# Nanobody variants against a DUF1643 domain-containing protein

Target, a DUF1643 domain-containing protein: MSAIISECGKYRYRLDRDCSPPFEGSKVYAYFGVNPSTADASTDDATVRKWRGFTERNGGHRFIVGNVFCYRATDVKELRKVDDPFGPESVDYFQSILAEADILVPCWGSLSKLPKHLRGCPPQLLQWMLRSGKPVMCFGLTRCDQPKHPLMLGYDTPLQELAGSW

Starting nanobody (VHH): EVQLVESGGGVVQPGRSLRLSCAASGFTIITATMHWVRQAPGKGLEWIGNIGFVDYTQYNPSLKSLVTISRDDSTNTLYLQMNSLRAEDTAIYYCARSTGGLSRDISDFDSWGKGTLVTVSS

Modelled complex:
């Protein structure tokens, strides 16, 4: 298990977690939230534990956590005042996640909590995922057609394929 | 080999609009941070703005209301839209690439085009 955090500590570009040794037909999942919370190489928050549970139940042996914005903040509203919410290595690590993952899972939820100038960013990241040629799955859509965040979902929530409705 | 080629420059009347293009080859334009920079006669380089990860844009505050940066991944092309042109907008316009982040520090730019001249004259 690991986390890639910038030298200055402001950015987390990816977080990796093992669920089991690889097995026949097992998958590597990549989940994409809005921005990183307090989790690091050795500690998990409630959302990371939820991703673990979904990964285990959906035939995954390992998962990677990326985000639309790599800036570490507890409250997404803090991004309003951040000059660079992505960080200098965000593109490189997003590409590395795409290369390693078998299944991509956007799950950032409603955009209404994002500062207005950032609300276009999650849909753009989704377009990049859809062009990757890898399966793009979600836990369902919000009323505003955004992929649901897993925190409040039960583990019986099915993953479903995201069609190119965006 | 990374190459950047600007086009769309020329003579234009004050008050008009102009769109510059920058054709990229050797890399996929949406995977990089792309910049526009200009140099007026006898002046230093002036950073105009960038477009980075997920098409997030930043602009030089003095130019923000006059310019729009966009790109088209299907043609691998970067654009600069300029409106309400003035004589002081006469410059050589360059596109450039940086290796990551949203830095506006010109020393971080690893590839440059040759530039395209825009002359604003009546």
């Amino acid at each position: 298990m690991s986390a890639i955090i910038s030298e200055c500590g402001k950015y987390r570009y990816r977080l990796d977690r093992d669920c089991s040794p690889p097995f026949e037909g097992s998958k590597v999942y990549a989940y994409f939230g809005v921005n990183p919370s307090t989790a690091d190489a050795s500690t998990d928050d409630a959302t990371v534990r939820k991703w673990r549970g979904f990964t285990e139940r959906n035939g995954g042996h390992r998962f990677i956590v990326g985000n639309v914005f790599c800036y570490r903040a507890t409250d997404v509203k803090e991004l309003r005042k951040v000059d660079d919410p992505f960080g200098p290595e965000s593109v490189d690590y997003f590409q590395s996640i795409l290369a390693e993952a078998d299944i991509l899972v956007p799950c950032w939820g409603s955009l209404s909590k994002l500062p207005k100038h950032l609300r276009g960013c999650p849909p753009q990241l989704l377009q990049w995922m859809l062009r990757s040629g890898k399966p793009v799955m979600c836990f369902g859509l919000t009323r505003c057609d955004q992929p649901k965040h897993p925190l409040m979902l039960g583990y019986d929530t099915p993953l479903q394929e995201l069609a190119g409705s965006w | 080999e990374v190459q950047l080629v600007e086009s769309g420059g020329g003579v234009v009347q004050p008050g008009r609009s102009l769109r510059l293009s920058c054709a990229a080859s050797g890399f996929t334009i949406i995977t990089a941070t792309m910049h526009w920079v200009r140099q007026a006669p006898g002046k230093g380089l002036e950073w105009i703005g960038n477009i980075g990860f997920v098409d997030y844009t930043q602009y030089n505050p003095s130019l923000k209301s006059l310019v729009t940066i966009s790109r088209d991944d299907s043609t691998n092309t970067l654009y600069l839209q300029m409106n309400s042109l003035r004589a002081e907008d006469t410059a050589i316009y360059y596109c450039a690439r940086s290796t990551g982040g949203l830095s506006r520090d010109i020393s971080d730019f690893d590839s440059w085009g040759k530039g395209t001249l825009v002359t604003v004259s009546s």

The site combined a hydrophobic patch (target Phe86, Val91, Phe94, Cys121, Leu125 and Trp128) with charged residues, including Asp83, Asp84 and Arg131. The nanobody's CDR2 covered the patch, CDR1 lay against target Trp128, and CDR3 met the target loop at Asp84 and Pro88. Numbering is sequential along each chain, not by an antibody scheme.

All structures and outcomes were computed, and nothing was measured in a lab. Each step edited the baseline, meaning the best design so far, and was compared with it.

Step 1. Phe53→Met greatly reduced predicted binding. In CDR2, the phenylalanine had rested against target Phe86, Ser90, Val91, Phe94, Leu125 and Trp128, and with methionine the nanobody could not be placed reliably. A flexible chain was probably a poor substitute for a flat ring among these aromatic residues.

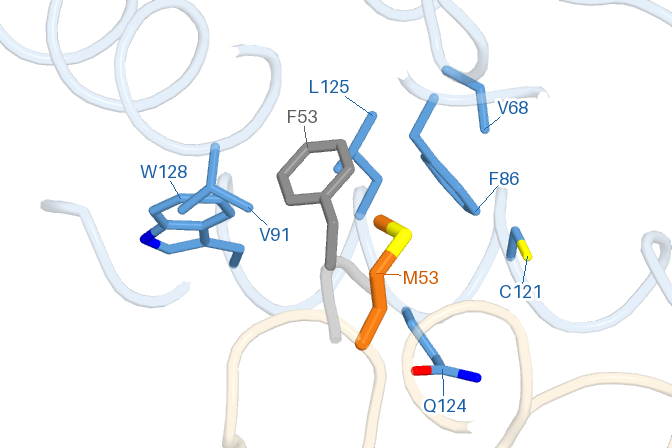
Phe53→Met near target Phe86, Val91 and Trp128, with the old side chain gray, the new one orange and target residues blue. Dashes in these pictures mark polar contacts in a single prediction; a bond that most other predictions lack is treated as absent in the text.

Step 2. Thr31→Asp + Val54→Asn + Leu102→Lys made the design far less likely to bind, by the model. The original residues had touched target Trp128, the Phe86/Cys121/Gln124/Leu125 surface and Asp84, respectively. No dependable pose remained. Polar groups on hydrophobic surfaces may have been costly, but the edits were not separated.

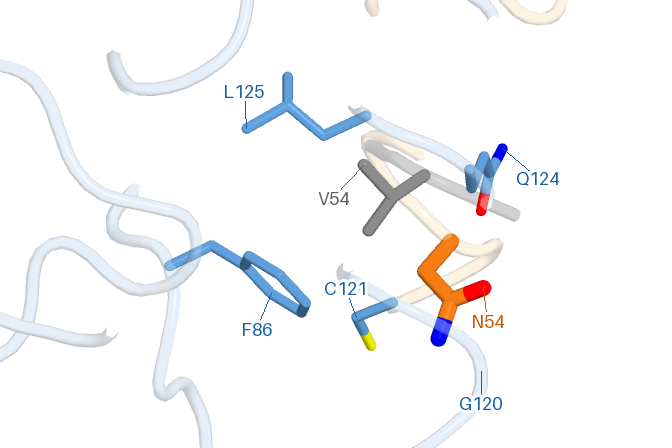
Val54→Asn beside target Phe86, Cys121, Gln124 and Leu125.

Step 3. With Ile30→Glu, predicted affinity increased, and the variant became the baseline. This CDR1 position kept its packing against target Trp128 and added a salt bridge to Arg131, suggesting that glutamate's methylenes suited the ring while its carboxylate matched the charge. Elsewhere, binder Gln58 gained a hydrogen bond and Arg104 a salt bridge, both to target Asp83.

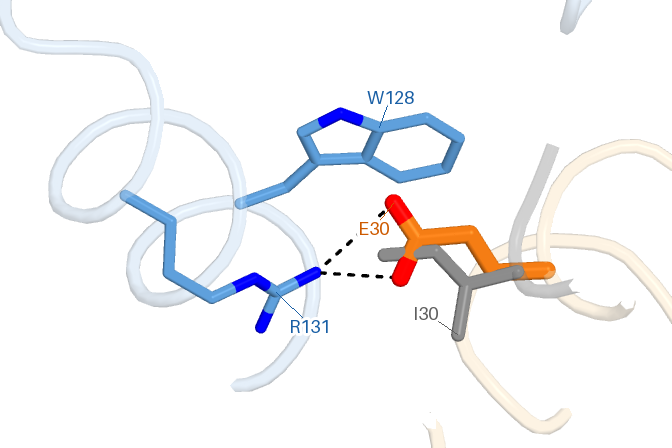
Ile30→Glu with target Trp128 and Arg131.

Step 4. Gly100→Ile was expected to give a weaker binder. The CDR3 glycine had only grazed target Pro88. Isoleucine found no lasting partner, and binder Phe53 lost contact with target Ser90. The branched side chain may have disturbed the loop while adding nothing in return.

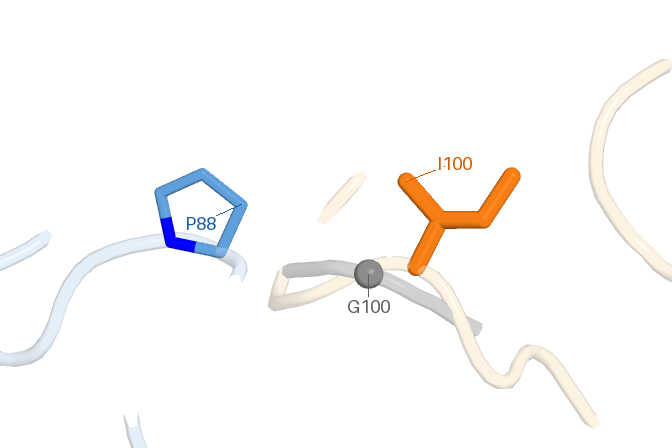
Gly100→Ile next to target Pro88.

Step 5. Gly100→Phe sharply decreased predicted affinity. Where glycine had lain lightly against target Pro88, the ring left the complex without a reliable arrangement. As with isoleucine, hydrophobic bulk seemed ill suited to a position near the target's acidic Glu89 and Asp92.

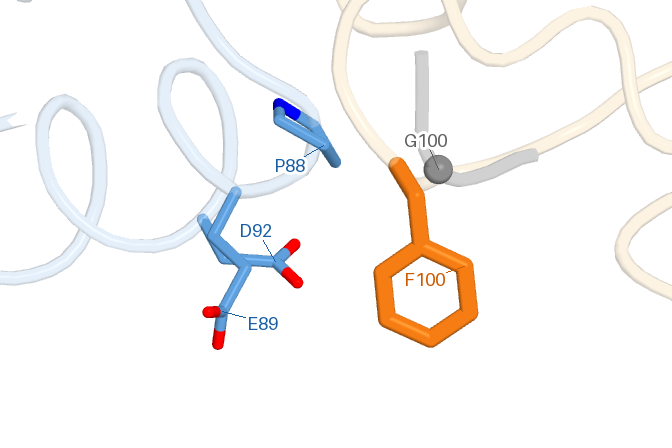
Gly100→Phe with target Pro88, Glu89 and Asp92.

Step 6. After Glu30→Met, predicted binding was much reduced. Methionine could not reproduce glutamate's salt bridge to target Arg131, and the pose became uncertain. The missing charge does not explain everything, since the starting isoleucine had supported a pose without it.

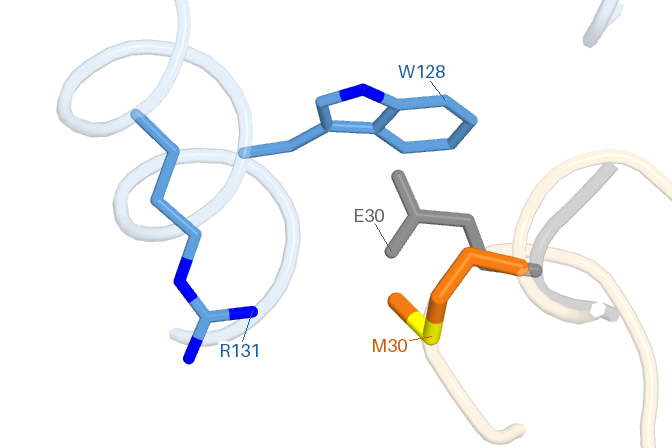
Glu30→Met beside target Trp128 and Arg131.

Step 7. Val54→Leu improved predicted binding and was carried forward. Leucine met the same target residues as valine (Phe86, Cys121, Gln124 and Leu125), while binder Phe53 lost its contact with Leu125. The slightly longer aliphatic side chain probably filled this part of the patch better.

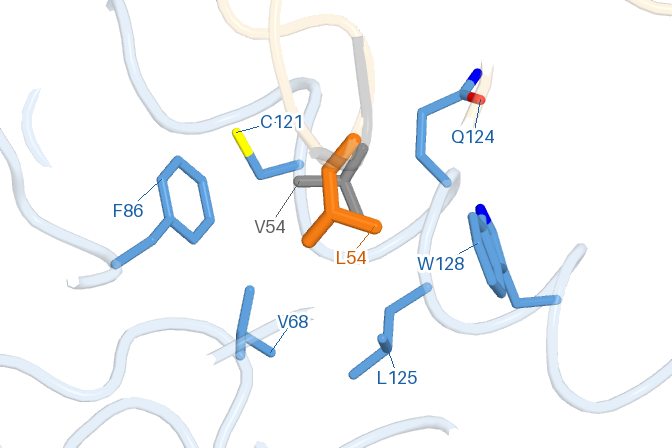
Val54→Leu among target Phe86, Cys121, Gln124 and Leu125.

Step 8. By the model, the Tyr56→Asn variant was far less likely to bind. The CDR2 tyrosine had spread across target Pro85, Phe86, His117, Leu118 and Cys121, whereas asparagine yielded no trustworthy placement. A short amide presumably could not cover that largely nonpolar surface.

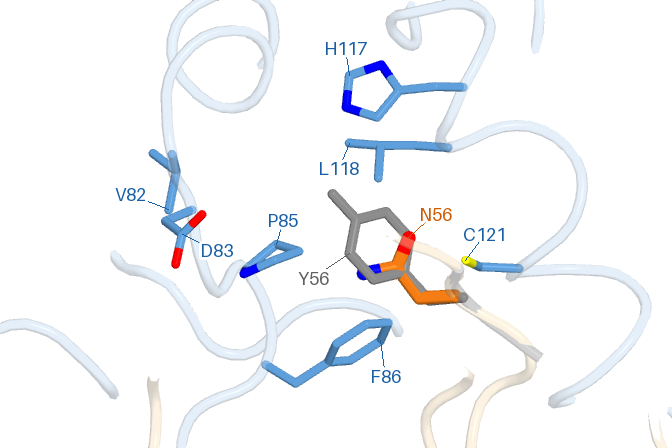
Tyr56→Asn, laid onto the earlier design's pose, with target Pro85, Phe86, His117 and Leu118.

Step 9. Leu54→Gln caused a large decrease in predicted affinity. Leucine had nestled against target Phe86, Cys121, Gln124 and Leu125, and glutamine left the binding mode unresolved. The side chains are similar in size, which points to polarity as the likely problem.

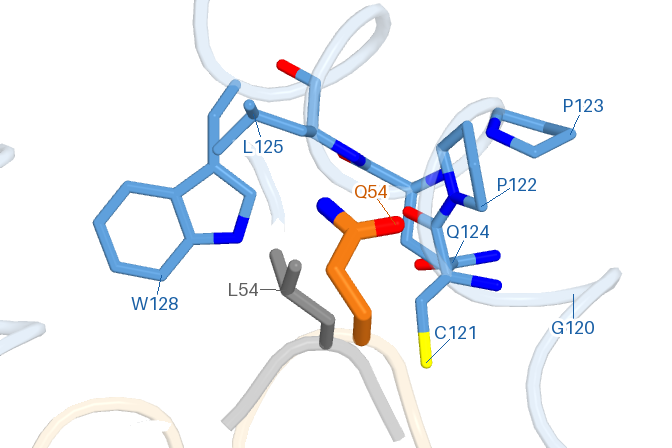
Leu54→Gln, superimposed on the earlier design's pose, with target Cys121, Gln124 and Leu125.

Step 10. Ser98→Gly + Gly100→Lys + Gly101→Arg was expected to be a stronger binder and became the baseline. Lys100 packed against target Pro88 and formed salt bridges with Glu89 and Asp92. Binder position 98 had no stable contact before or after, and Arg101 only brushed Pro88, where glycine had brushed Asp84 as well. Binder Tyr56 gained a hydrogen bond to the target Asp83 backbone. Lysine's charge pairing is a plausible explanation, though it was never tested alone.

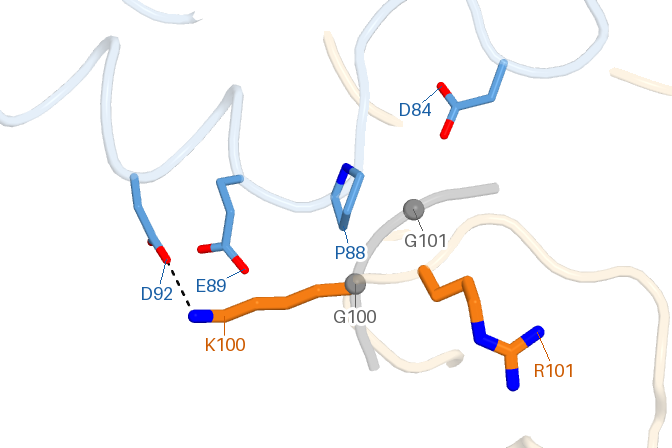
Gly100→Lys + Gly101→Arg with target Asp84, Pro88, Glu89 and Asp92.

Step 11. Predicted binding was reduced by Thr31→Ile + Asp55→Gly + Arg101→Gly. Ile31 added target Trp128 to threonine's Val91 contact, Gly55 gave up Gln124, and position 101 stayed marginal. Binder Tyr56 also lost its hydrogen bond to Asp83, and Lys100 lost Pro88 and Asp92. These losses may have outweighed the added packing.

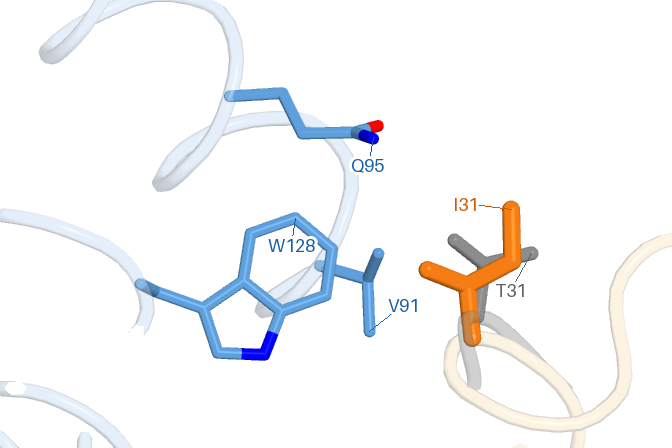
Thr31→Ile near target Val91, Gln95 and Trp128.

Step 12. Leu54→Phe was expected to give a much weaker binder. The ring kept leucine's partners and also reached target Val68, while binder Thr31 gained target Trp128. The contacts do not explain the drop, although the ring may have been too bulky to fit comfortably.

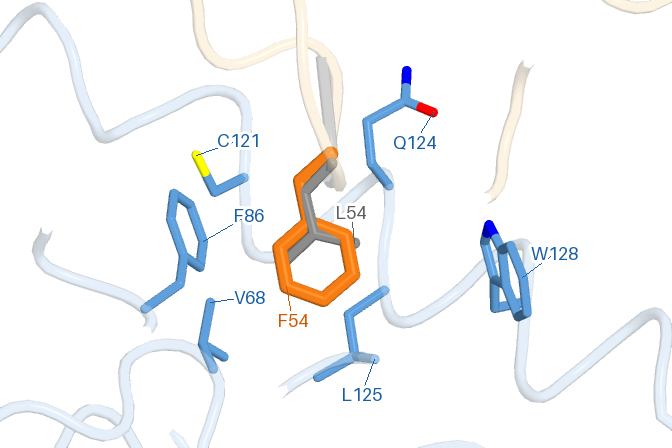
Leu54→Phe among target Val68, Phe86, Cys121 and Leu125.

Step 13. With Leu54→Tyr, predicted affinity decreased steeply. Leucine's fit against target Phe86, Cys121, Gln124 and Leu125 gave way to an uncertain pose. Together with phenylalanine, this suggested that the space suited an aliphatic side chain better than an aromatic one.

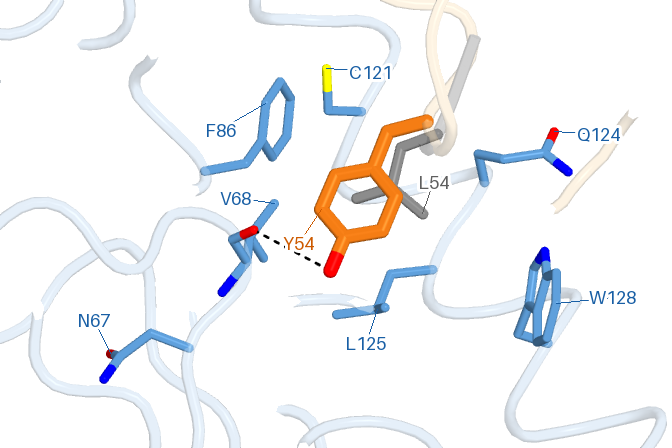
Leu54→Tyr with target Val68, Phe86, Cys121 and Leu125.

Step 14. Tyr56→Ala + Arg101→Gly + Leu102→Tyr left the design less likely to bind, by the model. Ala56 retained target Phe86 but lost Pro85, Leu118 and the Asp83 backbone hydrogen bond. Tyr102 added Phe86 to leucine's Asp84 contact, and position 101 remained peripheral. Binder Asp55 also lost target Gln124, and Gln58 lost a hydrogen bond to Asp83. The ring gained at 102 apparently did not compensate for these losses.

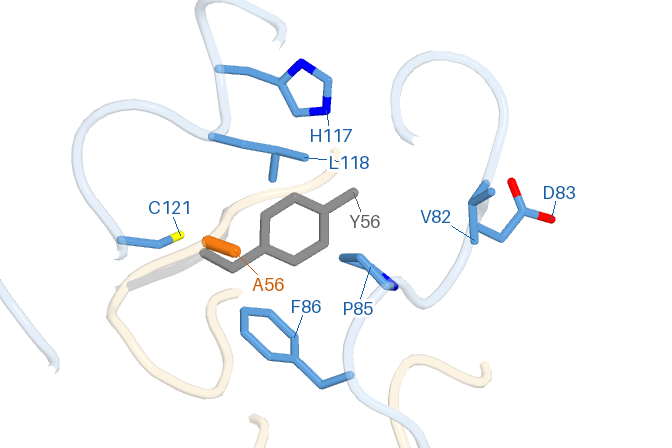
Tyr56→Ala beside target Asp83, Pro85, Phe86 and Leu118.

Step 15. Glu30→Pro + Thr31→Tyr + Arg104→Val strongly reduced predicted binding. Glutamate had been hydrogen-bonded to target Trp128 and paired with Arg131, whereas proline merely skimmed Trp128. Position 31 shifted from target Val91 to Trp128. Val104 lost the Asp83 salt bridge, and binder Tyr56 and Gln58 lost their hydrogen bonds to that residue. New links from binder Asp73 to target Arg131, and from binder Arg101 to target Asp84 and Gly87, were seemingly not enough.

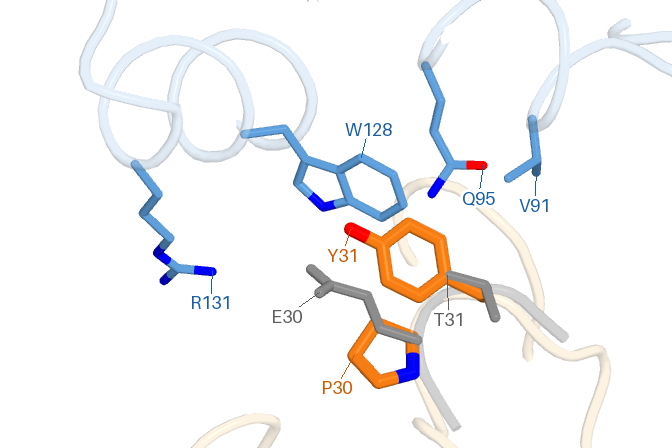
Glu30→Pro + Thr31→Tyr with target Val91, Trp128 and Arg131.

Step 16. Asp55→Leu increased predicted affinity and was kept. Both side chains lay against target Gln124, and binder Thr31 regained target Trp128. Leucine may have packed along the glutamine without the cost of partly burying a charge.

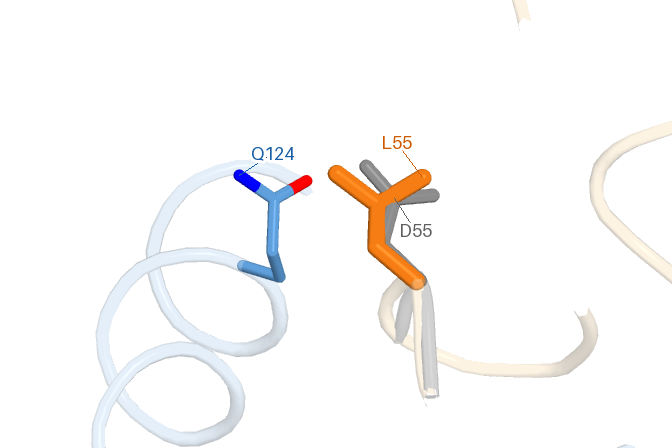
Asp55→Leu next to target Gln124.

Step 17. The Glu30→Tyr + Thr31→Ile + Lys100→Ala variant was expected to be a far weaker binder. Tyr30 still leaned on target Trp128 but lacked the hydrogen bond to it and the Arg131 salt bridge. Ile31 kept Val91 but not Trp128, and Ala100 lost Asp92 and scarcely reached Pro88. Removing the charge pairs probably mattered, though no edit was isolated.

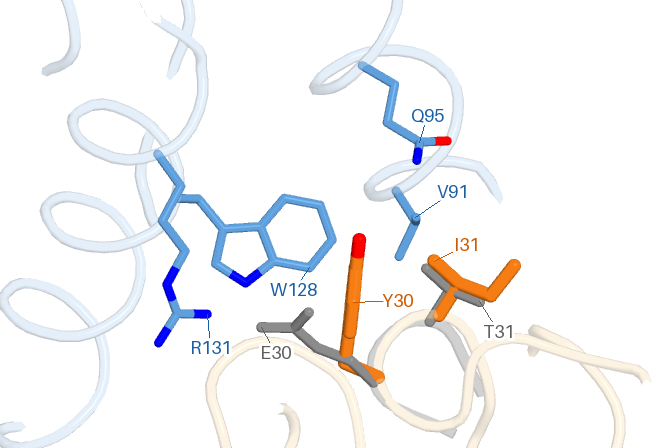
Glu30→Tyr + Thr31→Ile near target Val91, Trp128 and Arg131.

Step 18. Gln58→Lys reduced predicted binding. The CDR2 glutamine's hydrogen bonds to the backbone and side chain of target Asp83 were replaced by a salt bridge, while binder Arg104 lost its own bridge there. Lysine may simply have competed with arginine for the same carboxylate.

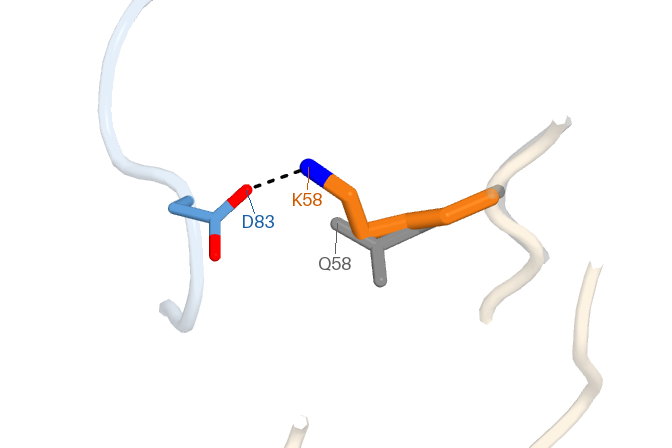
Gln58→Lys with target Asp83.

The best design carried Ile30→Glu + Val54→Leu + Asp55→Leu + Ser98→Gly + Gly100→Lys + Gly101→Arg. By the model, it was far more likely to bind than the start, and its interface was predicted with confidence.

Final nanobody: EVQLVESGGGVVQPGRSLRLSCAASGFTIETATMHWVRQAPGKGLEWIGNIGFLLYTQYNPSLKSLVTISRDDSTNTLYLQMNSLRAEDTAIYYCARGTKRLSRDISDFDSWGKGTLVTVSS

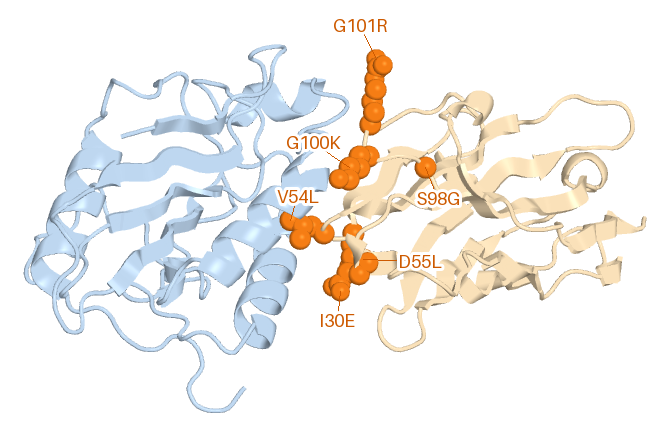
The final complex, with the target pale blue, the binder pale orange and side chains that differ from the start as orange spheres.

Against this target, the predictions favored a hydrophobic CDR2. Binder Phe53 supplied a ring among target Phe86, Phe94 and Trp128, and Tyr56 covered Pro85, Phe86 and Leu118. Binder position 54 preferred leucine to smaller, polar or aromatic residues, and position 55 preferred leucine to aspartate.

Around that core, they favored matched polar partners: binder Glu30 for target Arg131 and Trp128, Gln58 and Arg104 for Asp83, and Lys100 for Asp92, although Lys100 and Arg104 were assessed only in combined edits. They disfavored methionine at binder position 30 or 53, asparagine at 56, lysine at 58 and hydrophobic bulk at 100.